# Binding the exposed strand of an Ermolyevavirinae putative hydrolase

An exposed β-strand poses a double chemical problem. A partner must replace the water on its backbone with well-aligned hydrogen bonds, while accommodating the mix of oily and charged side chains around it. Here the strand belonged to a putative hydrolase from Ermolyevavirinae, and the partner was a 70-residue minibinder. Every structure and every effect on binding was computed rather than measured.

Target sequence: MKNKCTAGFARSGKDTFAGFLADKLNIDTYALAQPIKDIMCALFGWSDEHRDGSYKEIEMLYSISPETLDQAGILYNQYGLDTYEAFHDCWDKLVILFGIEIKEDDLGYCVISPRRAFQLFGTEWGRALHDDIWLEIAPKENTIITDVRFDNEAKYFSALGAEIIHIERPGFRPVTNGHASEAGVSYELVDFFIVNDKGLKELQEAANEIAKSVK

Starting binder: MEKPKLVSLEITDSEVRVTQRSEEGEFERIFNKSPDDRVEVEREPDGSLQLTLRMVSGLIIGRKLWLEPQ

Modelled complex:
């Protein structure tokens, strides 16, 4: 089955729709940020509260140990970014990127927020590898790609045969200072749009209609 | 790969039936409807059709349909 991509504004219900569609099609979801968050959470020993919860925005002192570096390197290889050895060979680049202070008891420490680490790794590190690296390592089939936010991402997946589904909730247009990146997918790139102005039942019905059209 | 191309569009009191062709063959997509639901079809400046299903429940499903080149 060709991939499906969900797009829409924050609080549009796009992730709820993606879950309904994934359940109906019996496939998984995949967020483009998933490898970034997994690798950084392994490197810094972060929990779900750091990943997506109350600590995500908070700068704190964090350490990197030989064990957490090892786990990050394993994930780096498993996601297909490069070899385990290539990751470890780039330790000096990680030190510079995150401002790591070297210590005798651990590999080092830095003061950083999880959000900042995700941004630095996703943009600075990823851009050094290849402009489209996070798109290239994403699943090619049988997956709902969540968090498609930009025209270049939509074009990339459409060229692979994916359908772009935009979920819109009237009254939840982007807040000007709240990063309108969710609004960056042009309607001419959208294959389906769903207006989510009712409840969960109607959103489920929309997912069911999208799912059942190909036997 | 290219977007699937529209083969036929059939609108009845109970369904909207879209038949398309891709590199992998022909396929159907069927949207259920009631007689009171509205179906709108408009030609877009890029040469595509915009199909909009507006259900009495309030659900709106829009779909872009690409035509065969001349």
């Amino acid at each position: 089955m060709k991939n499906k991509c969900t797009a829409g504004f924050a609080r549009s219900g796009k992730d709820t729709f993606a879950g309904f569609l994934a359940d109906k099609l019996n496939i998984d979801t995949y967020a483009l940020a998933q490898p970034i968050k997994d690798i950084m959470c392994a490197l810094f020993g972060w929990s779900d509260e750091h990943r997506d919860g109350s600590y995500k925005e908070i700068e704190m002192l964090y350490s990197i140990s030989p064990e957490t570096l090892d786990q990050a390197g394993i994930l780096y290889n498993q996601y297909g970014l490069d070899t385990y050895e290539a990751f470890h060979d780039c330790w000096d680049k990680l030190v510079i990127l995150f401002g790591i202070e070297i210590k005798e008891d651990d590999l080092g420490y830095c003061v950083i927020s999880p959000r900042r680490a995700f941004q630095l790794f996703g943009t600075e590190w990823g851009r050094a590898l290849h402009d489209d690296i996070w798109l290239e390592i994403a699943p090619k089939e049988n997956t709902i790609i969540t968090d498609v936010r930009f025209d270049n991402e939509a074009k990339y997946f459409s060229a692979l045969g994916a359908e772009i589904i935009h979920i819109e909730r009237p009254g939840f247009r982007p807040v000007t200072n709240g990063h309108a990146s969710e609004a960056g997918v042009s309607y001419e790139l959208v294959d389906f749009f769903i207006v989510n102005d009712k409840g969960l039942k109607e959103l489920q019905e929309a997912a069911n209609e999208i799912a059942k059209s190909v036997k | 790969m290219e977007k699937p191309k529209l083969v036929s569009l059939e609108i009845t009191d109970s369904e909207v039936r879209v038949t398309q062709r891709s590199e992998e063959g022909e396929f159907e997509r069927i949207f259920n409807k009631s007689p009171d639901d509205r179906v709108e079809v408009e030609r877009e400046p890029d040469g595509s059709l915009q199909l909009t299903l507006r259900m009495v429940s309030g659900l709106i499903i829009g779909r872009k349909l690409w035509l065969e080149p001349q």

The binder's sixth strand paired with the target, with Ile60, Gly62 and Lys64 making backbone hydrogen bonds to target Val195, Phe193 and Asp191, respectively. Its N-terminus, third strand and the loop carrying Glu24 added flanking contacts. Each trial began from the best design so far, and only predicted improvements were carried forward.

## The paired strand and its charged flanks

Trial 1 introduced Lys3→Asn and Arg29→Tyr, and the result was a decline in predicted binding. Binder Lys3 had formed a salt bridge with target Asp191 and a hydrogen bond to Ser158. Binder Arg29, although near the target's like-charged Lys4, had bridged to Glu163, rested against Phe192 and hydrogen-bonded to Ser213. The variant could not be placed reliably, but losing both salt bridges was a plausible cause.

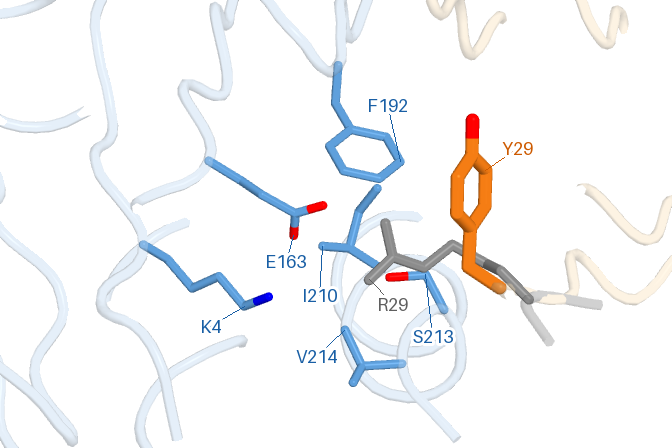
Arg29→Tyr, with the old side chain gray, the new one orange, and target Lys4, Glu163, Phe192, Ile210, Ser213 and Val214 blue. These views use one predicted model apiece and draw its polar contacts as dashes; some don't hold up in repeat predictions, and the text doesn't count them.

When trial 2 engineered in Glu24→Lys and Ile61→Met, the target was predicted to find the binder a far looser partner. Binder Glu24 had paired with target Lys2, while Ile61 had nestled against target Ile194 and Glu209. No dependable complex emerged. The charge reversal may have turned attraction into repulsion, or flexible methionine may have fitted less well than branched isoleucine.

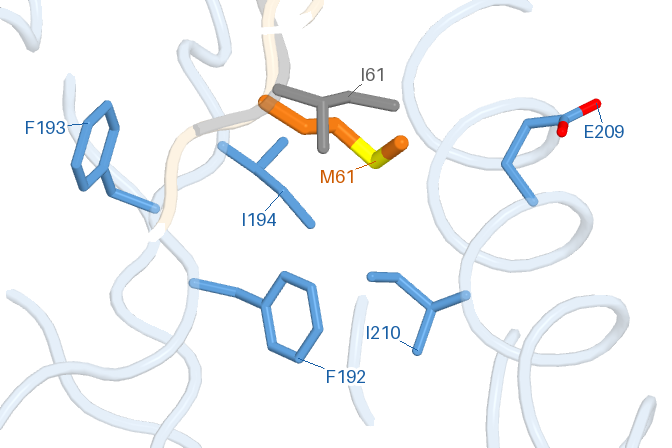
Ile61→Met beside target Phe192, Phe193, Ile194, Glu209 and Ile210.

For the Lys3→Leu and Ile61→Leu variant of trial 3, computed affinity declined. Its position on the target was again uncertain. Leucine could not replace lysine's salt bridge to target Asp191, and at binder position 61 it moved the side-chain branch outward, possibly disturbing the fit against target Ile194.

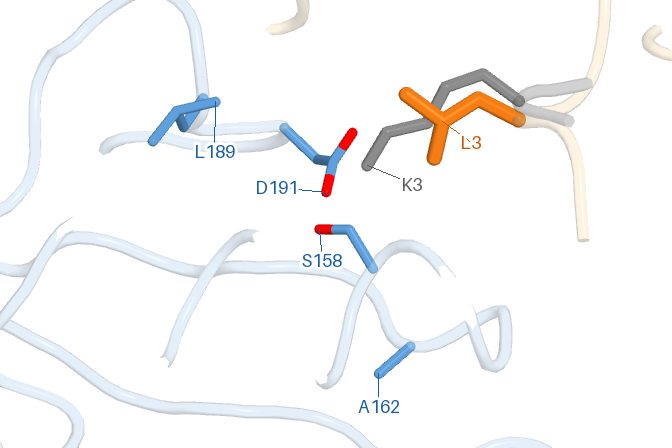
Lys3→Leu, laid onto the earlier design's pose, with target Ser158, Ala162, Leu189 and Asp191.

Following Met1→Lys and Gly62→Arg in trial 4, modelled affinity decreased relative to the best design so far. Both original residues had bonded through their backbones, Met1 to target Ala159 and Gly62 to target Phe193. A bulky arginine might have crowded the strand pairing, although there was no trustworthy structure to confirm this.

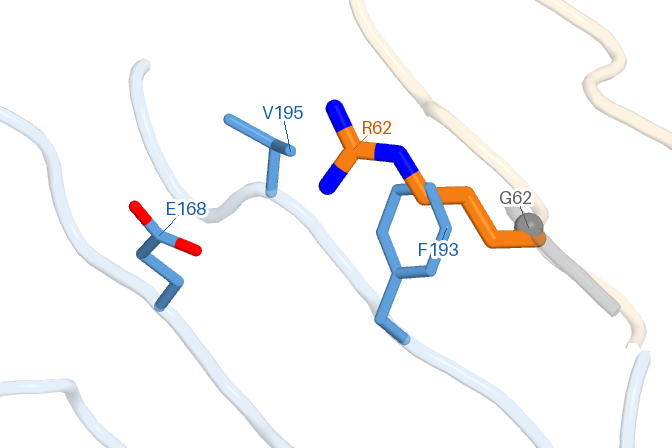
Gly62→Arg, laid onto the earlier design's pose, with target Glu168, Phe193 and Val195.

## The binder's N-terminus

Introducing Met1→His and Ile60→Val in trial 5 gave no appreciable shift in predicted binding. Histidine lost the backbone bond to target Ala159 and found no lasting partner, whereas valine preserved both the hydrogen bond and the packing with target Val195. The terminal bond thus seemed dispensable, and a smaller branched hydrocarbon adequate at binder position 60.

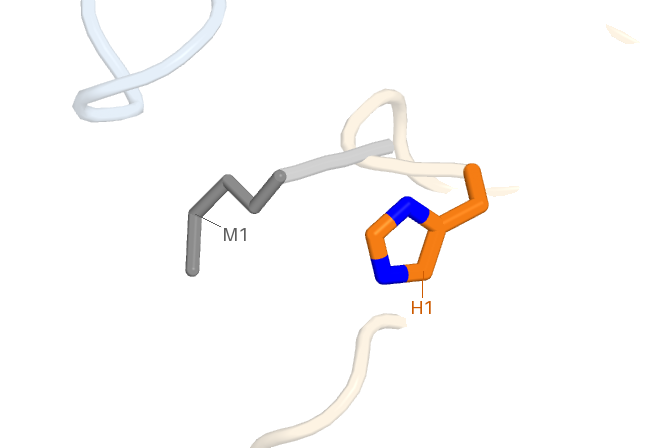
Met1→His, with the old binder laid onto the new pose and no target residue near enough to draw.

With Met1→Glu and Glu24→Trp built in for trial 6, the binder was expected to be a much looser partner. No reliable arrangement showed what became of the bond to target Ala159, but tryptophan could not maintain the salt bridge to target Lys2. Both trials that removed binder Glu24 fared very poorly, suggesting that this acid mattered, although neither changed it alone.

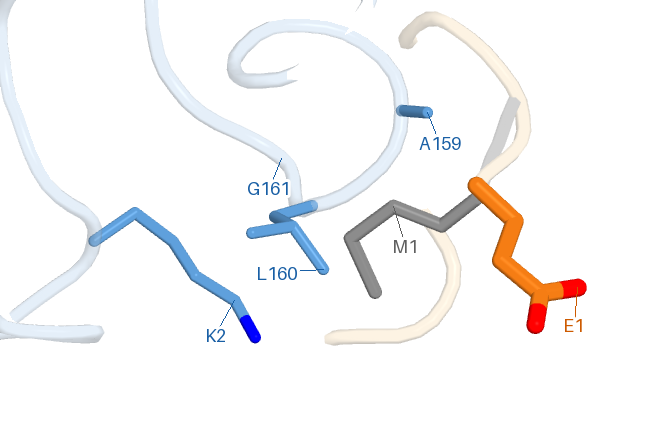
Met1→Glu, laid onto the earlier design's pose, with target Lys2, Ala159, Leu160 and Gly161.

For trial 7's Met1→Tyr and Glu44→Arg variant, predicted affinity improved greatly, making it the best design so far. Tyr1 traded the backbone bond for packing against target Leu160 and Gly161, and Arg44 reached target Tyr187, where glutamate had held no stable contact. Binder Glu28 also gained a backbone bond and packing with target Val214, while packing against target Ser213 and Glu188 was lost. The flat tyrosine ring and long arginine plausibly covered more surface, but their contributions could not be separated.

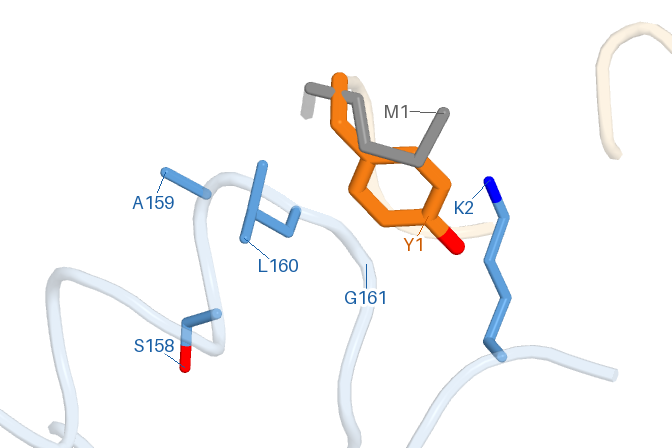
Met1→Tyr beside target Lys2, Ser158, Ala159, Leu160 and Gly161.

After Tyr1→Arg and Ile30→Glu in trial 8, computed affinity decreased sharply. Arginine gave up tyrosine's packing and set a positive charge near target Lys2, and binder Glu28 lost its hold on target Val214. Binder residue 30 only grazed target Glu209 and Lys212 before and after, so the terminal mutation seemed the likelier cause.

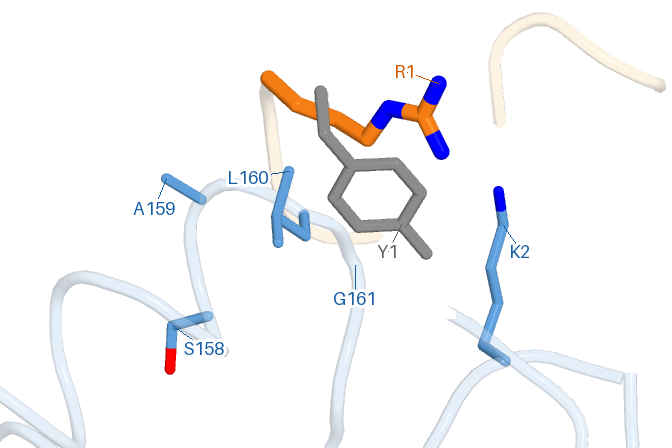
Tyr1→Arg beside target Lys2, Ser158, Ala159, Leu160 and Gly161.

## Side chains along the strand pair

Trial 9 introduced Gln50→Leu and Ile60→Thr, and predicted binding declined. Leu50 still lay against target Phe193 but lacked glutamine's hydrogen bond to Tyr187. Thr60 kept its contacts with target Val195, though a hydroxyl may have suited that oily neighbour poorly. Elsewhere, binder Met55 gained contact with target Glu209, and binder Ile61 parted from target Ala206.

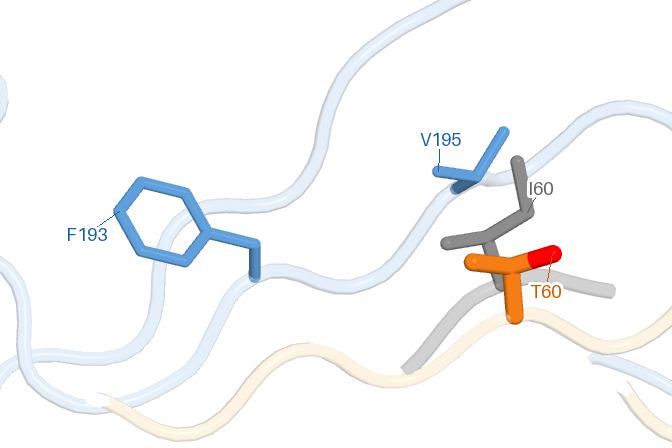
Ile60→Thr beside target Phe193 and Val195.

Once trial 10 installed Asn32→Ser and Arg63→Gln, the target was predicted to find the binder a far tighter partner, and both mutations were kept. Asn32 had by then only brushed target Glu209 and Lys212, whereas Ser32 hydrogen-bonded to both, using its backbone for Glu209. Gln63 lay against target Phe192 as arginine had. The new bonds may have outweighed the packing lost by binder Phe31 and Ile61, though removing arginine's charge could also have helped.

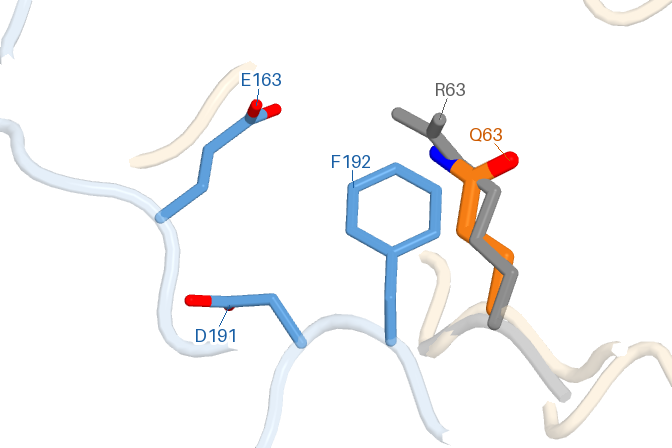
Arg63→Gln beside target Glu163, Asp191 and Phe192.

For the Gly62→Ala and Lys64→Arg variant of trial 11, modelled affinity held steady. Both residues retained their strand-pairing bonds. Alanine added packing against target Phe193, while arginine added a bond to the backbone of target Tyr187 and packing against Glu188. The contacts did not explain why these additions brought no gain.

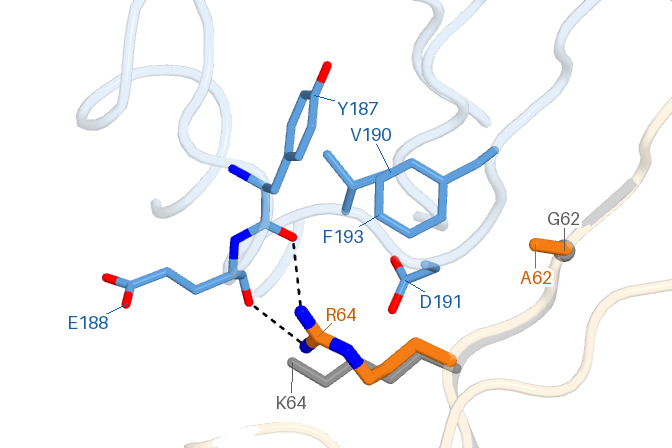
Lys64→Arg and Gly62→Ala with target Tyr187, Glu188, Val190, Asp191 and Phe193.

## Along the target's C-terminal helix

Following Met55→Arg and Ser57→Asn in trial 12, predicted affinity was maintained. The original residues had scarcely reached the target. Arg55 now formed salt bridges with target Glu205 and Glu209, and Asn57 hydrogen-bonded to Glu205. Exposed polar groups must shed water and lose mobility to pair, which may have cancelled the benefit.

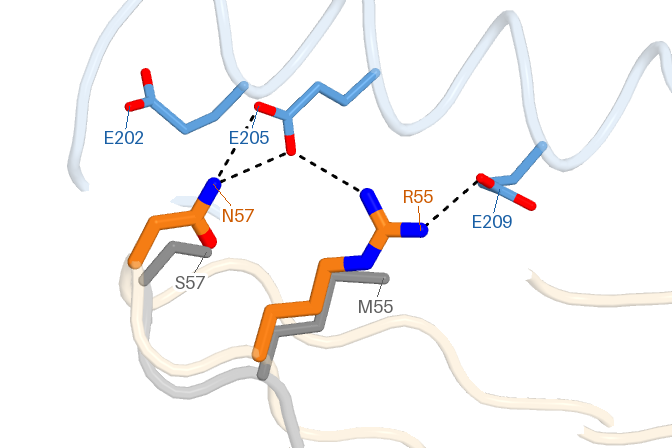
Met55→Arg and Ser57→Asn with target Glu202, Glu205 and Glu209.

Introducing Phe31→Tyr and Glu40→Thr in trial 13 produced essentially no shift in computed binding. Either ring merely skimmed target Phe192 and Glu209, and neither residue at binder position 40 had a persistent partner. Both positions appeared peripheral, even though binder Arg44 gained a bond to the backbone of target Tyr187 and Ile61 regained contact with target Ala206.

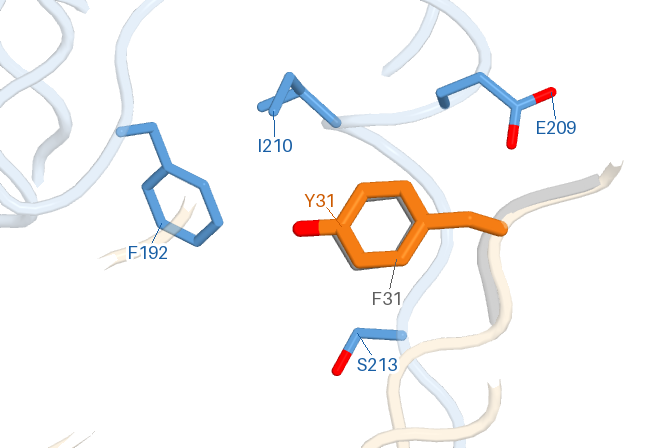
Phe31→Tyr beside target Phe192, Glu209, Ile210 and Ser213.

With Arg29→Val and Gln50→Tyr engineered in for trial 14, the binder was predicted to be a looser partner. Val29 touched target Ser213 but gave up the salt bridge to Glu163 and the contact with Phe192. Tyr50 leaned on target Tyr187, losing glutamine's hydrogen bond there and its packing against Phe193. The new contacts apparently could not compensate, though either mutation might have been responsible.

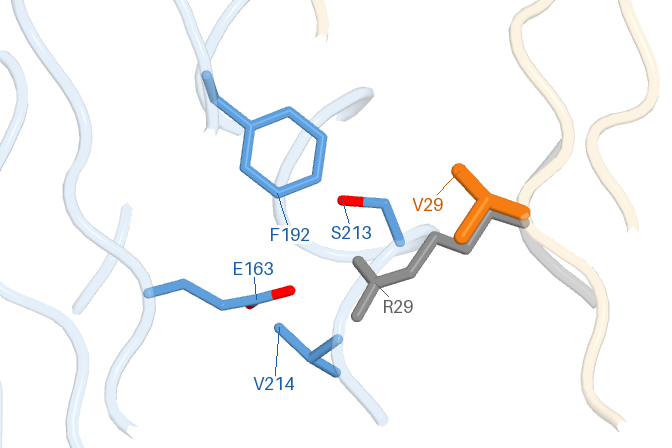
Arg29→Val beside target Glu163, Phe192, Ser213 and Val214.

For trial 15's Lys3→Arg and Glu28→Asp variant, predicted affinity stayed about level. Arg3 kept the links to target Asp191 and Ser158 and added bonds to the backbones of Ser158 and Ala162. Asp28 made a backbone bond and packed with target Val214, where glutamate had by then only skirted Ser213 and Lys215. Both mutations conserved charge, which probably helped make them tolerable.

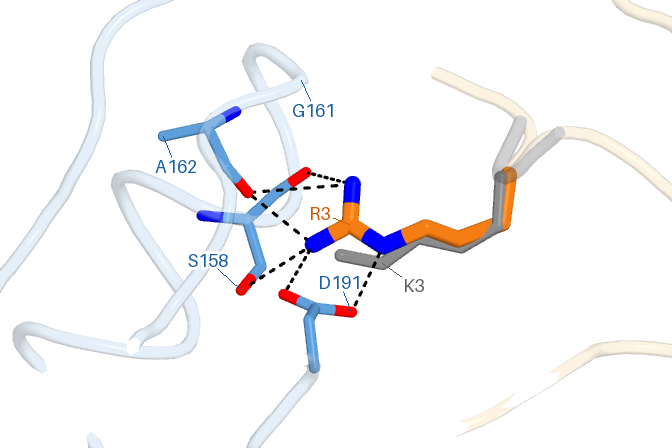
Lys3→Arg beside target Ser158, Gly161, Ala162 and Asp191.

## The interface as a whole

The best design overall came from trial 10. It carried Met1→Tyr, Asn32→Ser, Glu44→Arg and Arg63→Gln, had a confidently modelled interface, and was predicted to bind far better than the starting binder.

Final binder: YEKPKLVSLEITDSEVRVTQRSEEGEFERIFSKSPDDRVEVERRPDGSLQLTLRMVSGLIIGQKLWLEPQ

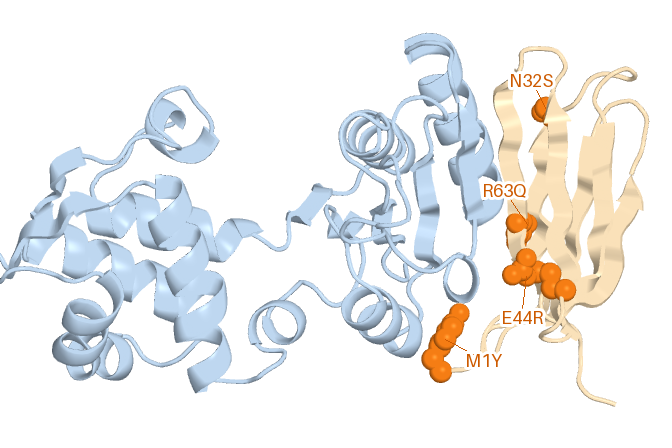
The whole final complex, with the target pale blue, the binder pale orange and the side chains that differ from the start as orange spheres.

The predictions favored backbone pairing through binder positions 60, 62 and 64, supported by hydrophobic Leu59 and Ile61. Isoleucine or valine served at 60, glycine or alanine at 62, and lysine or arginine at 64. Around this core, they favored a positive side chain at 3 for target Asp191, arginine at 29 for target Glu163, and glutamine at 50 for target Tyr187. The large gains came with binder Tyr1 plus Arg44, and Ser32 plus Gln63.

Because mutations came in pairs, each single-position preference remained an inference. Extra salt bridges to the target helix brought no clear benefit. On the binder, the predictions argued against a charged side chain at 1, neutral ones at 3 or 29, a polar one at 60, a bulky one at 62, and replacing Glu24 or Ile61.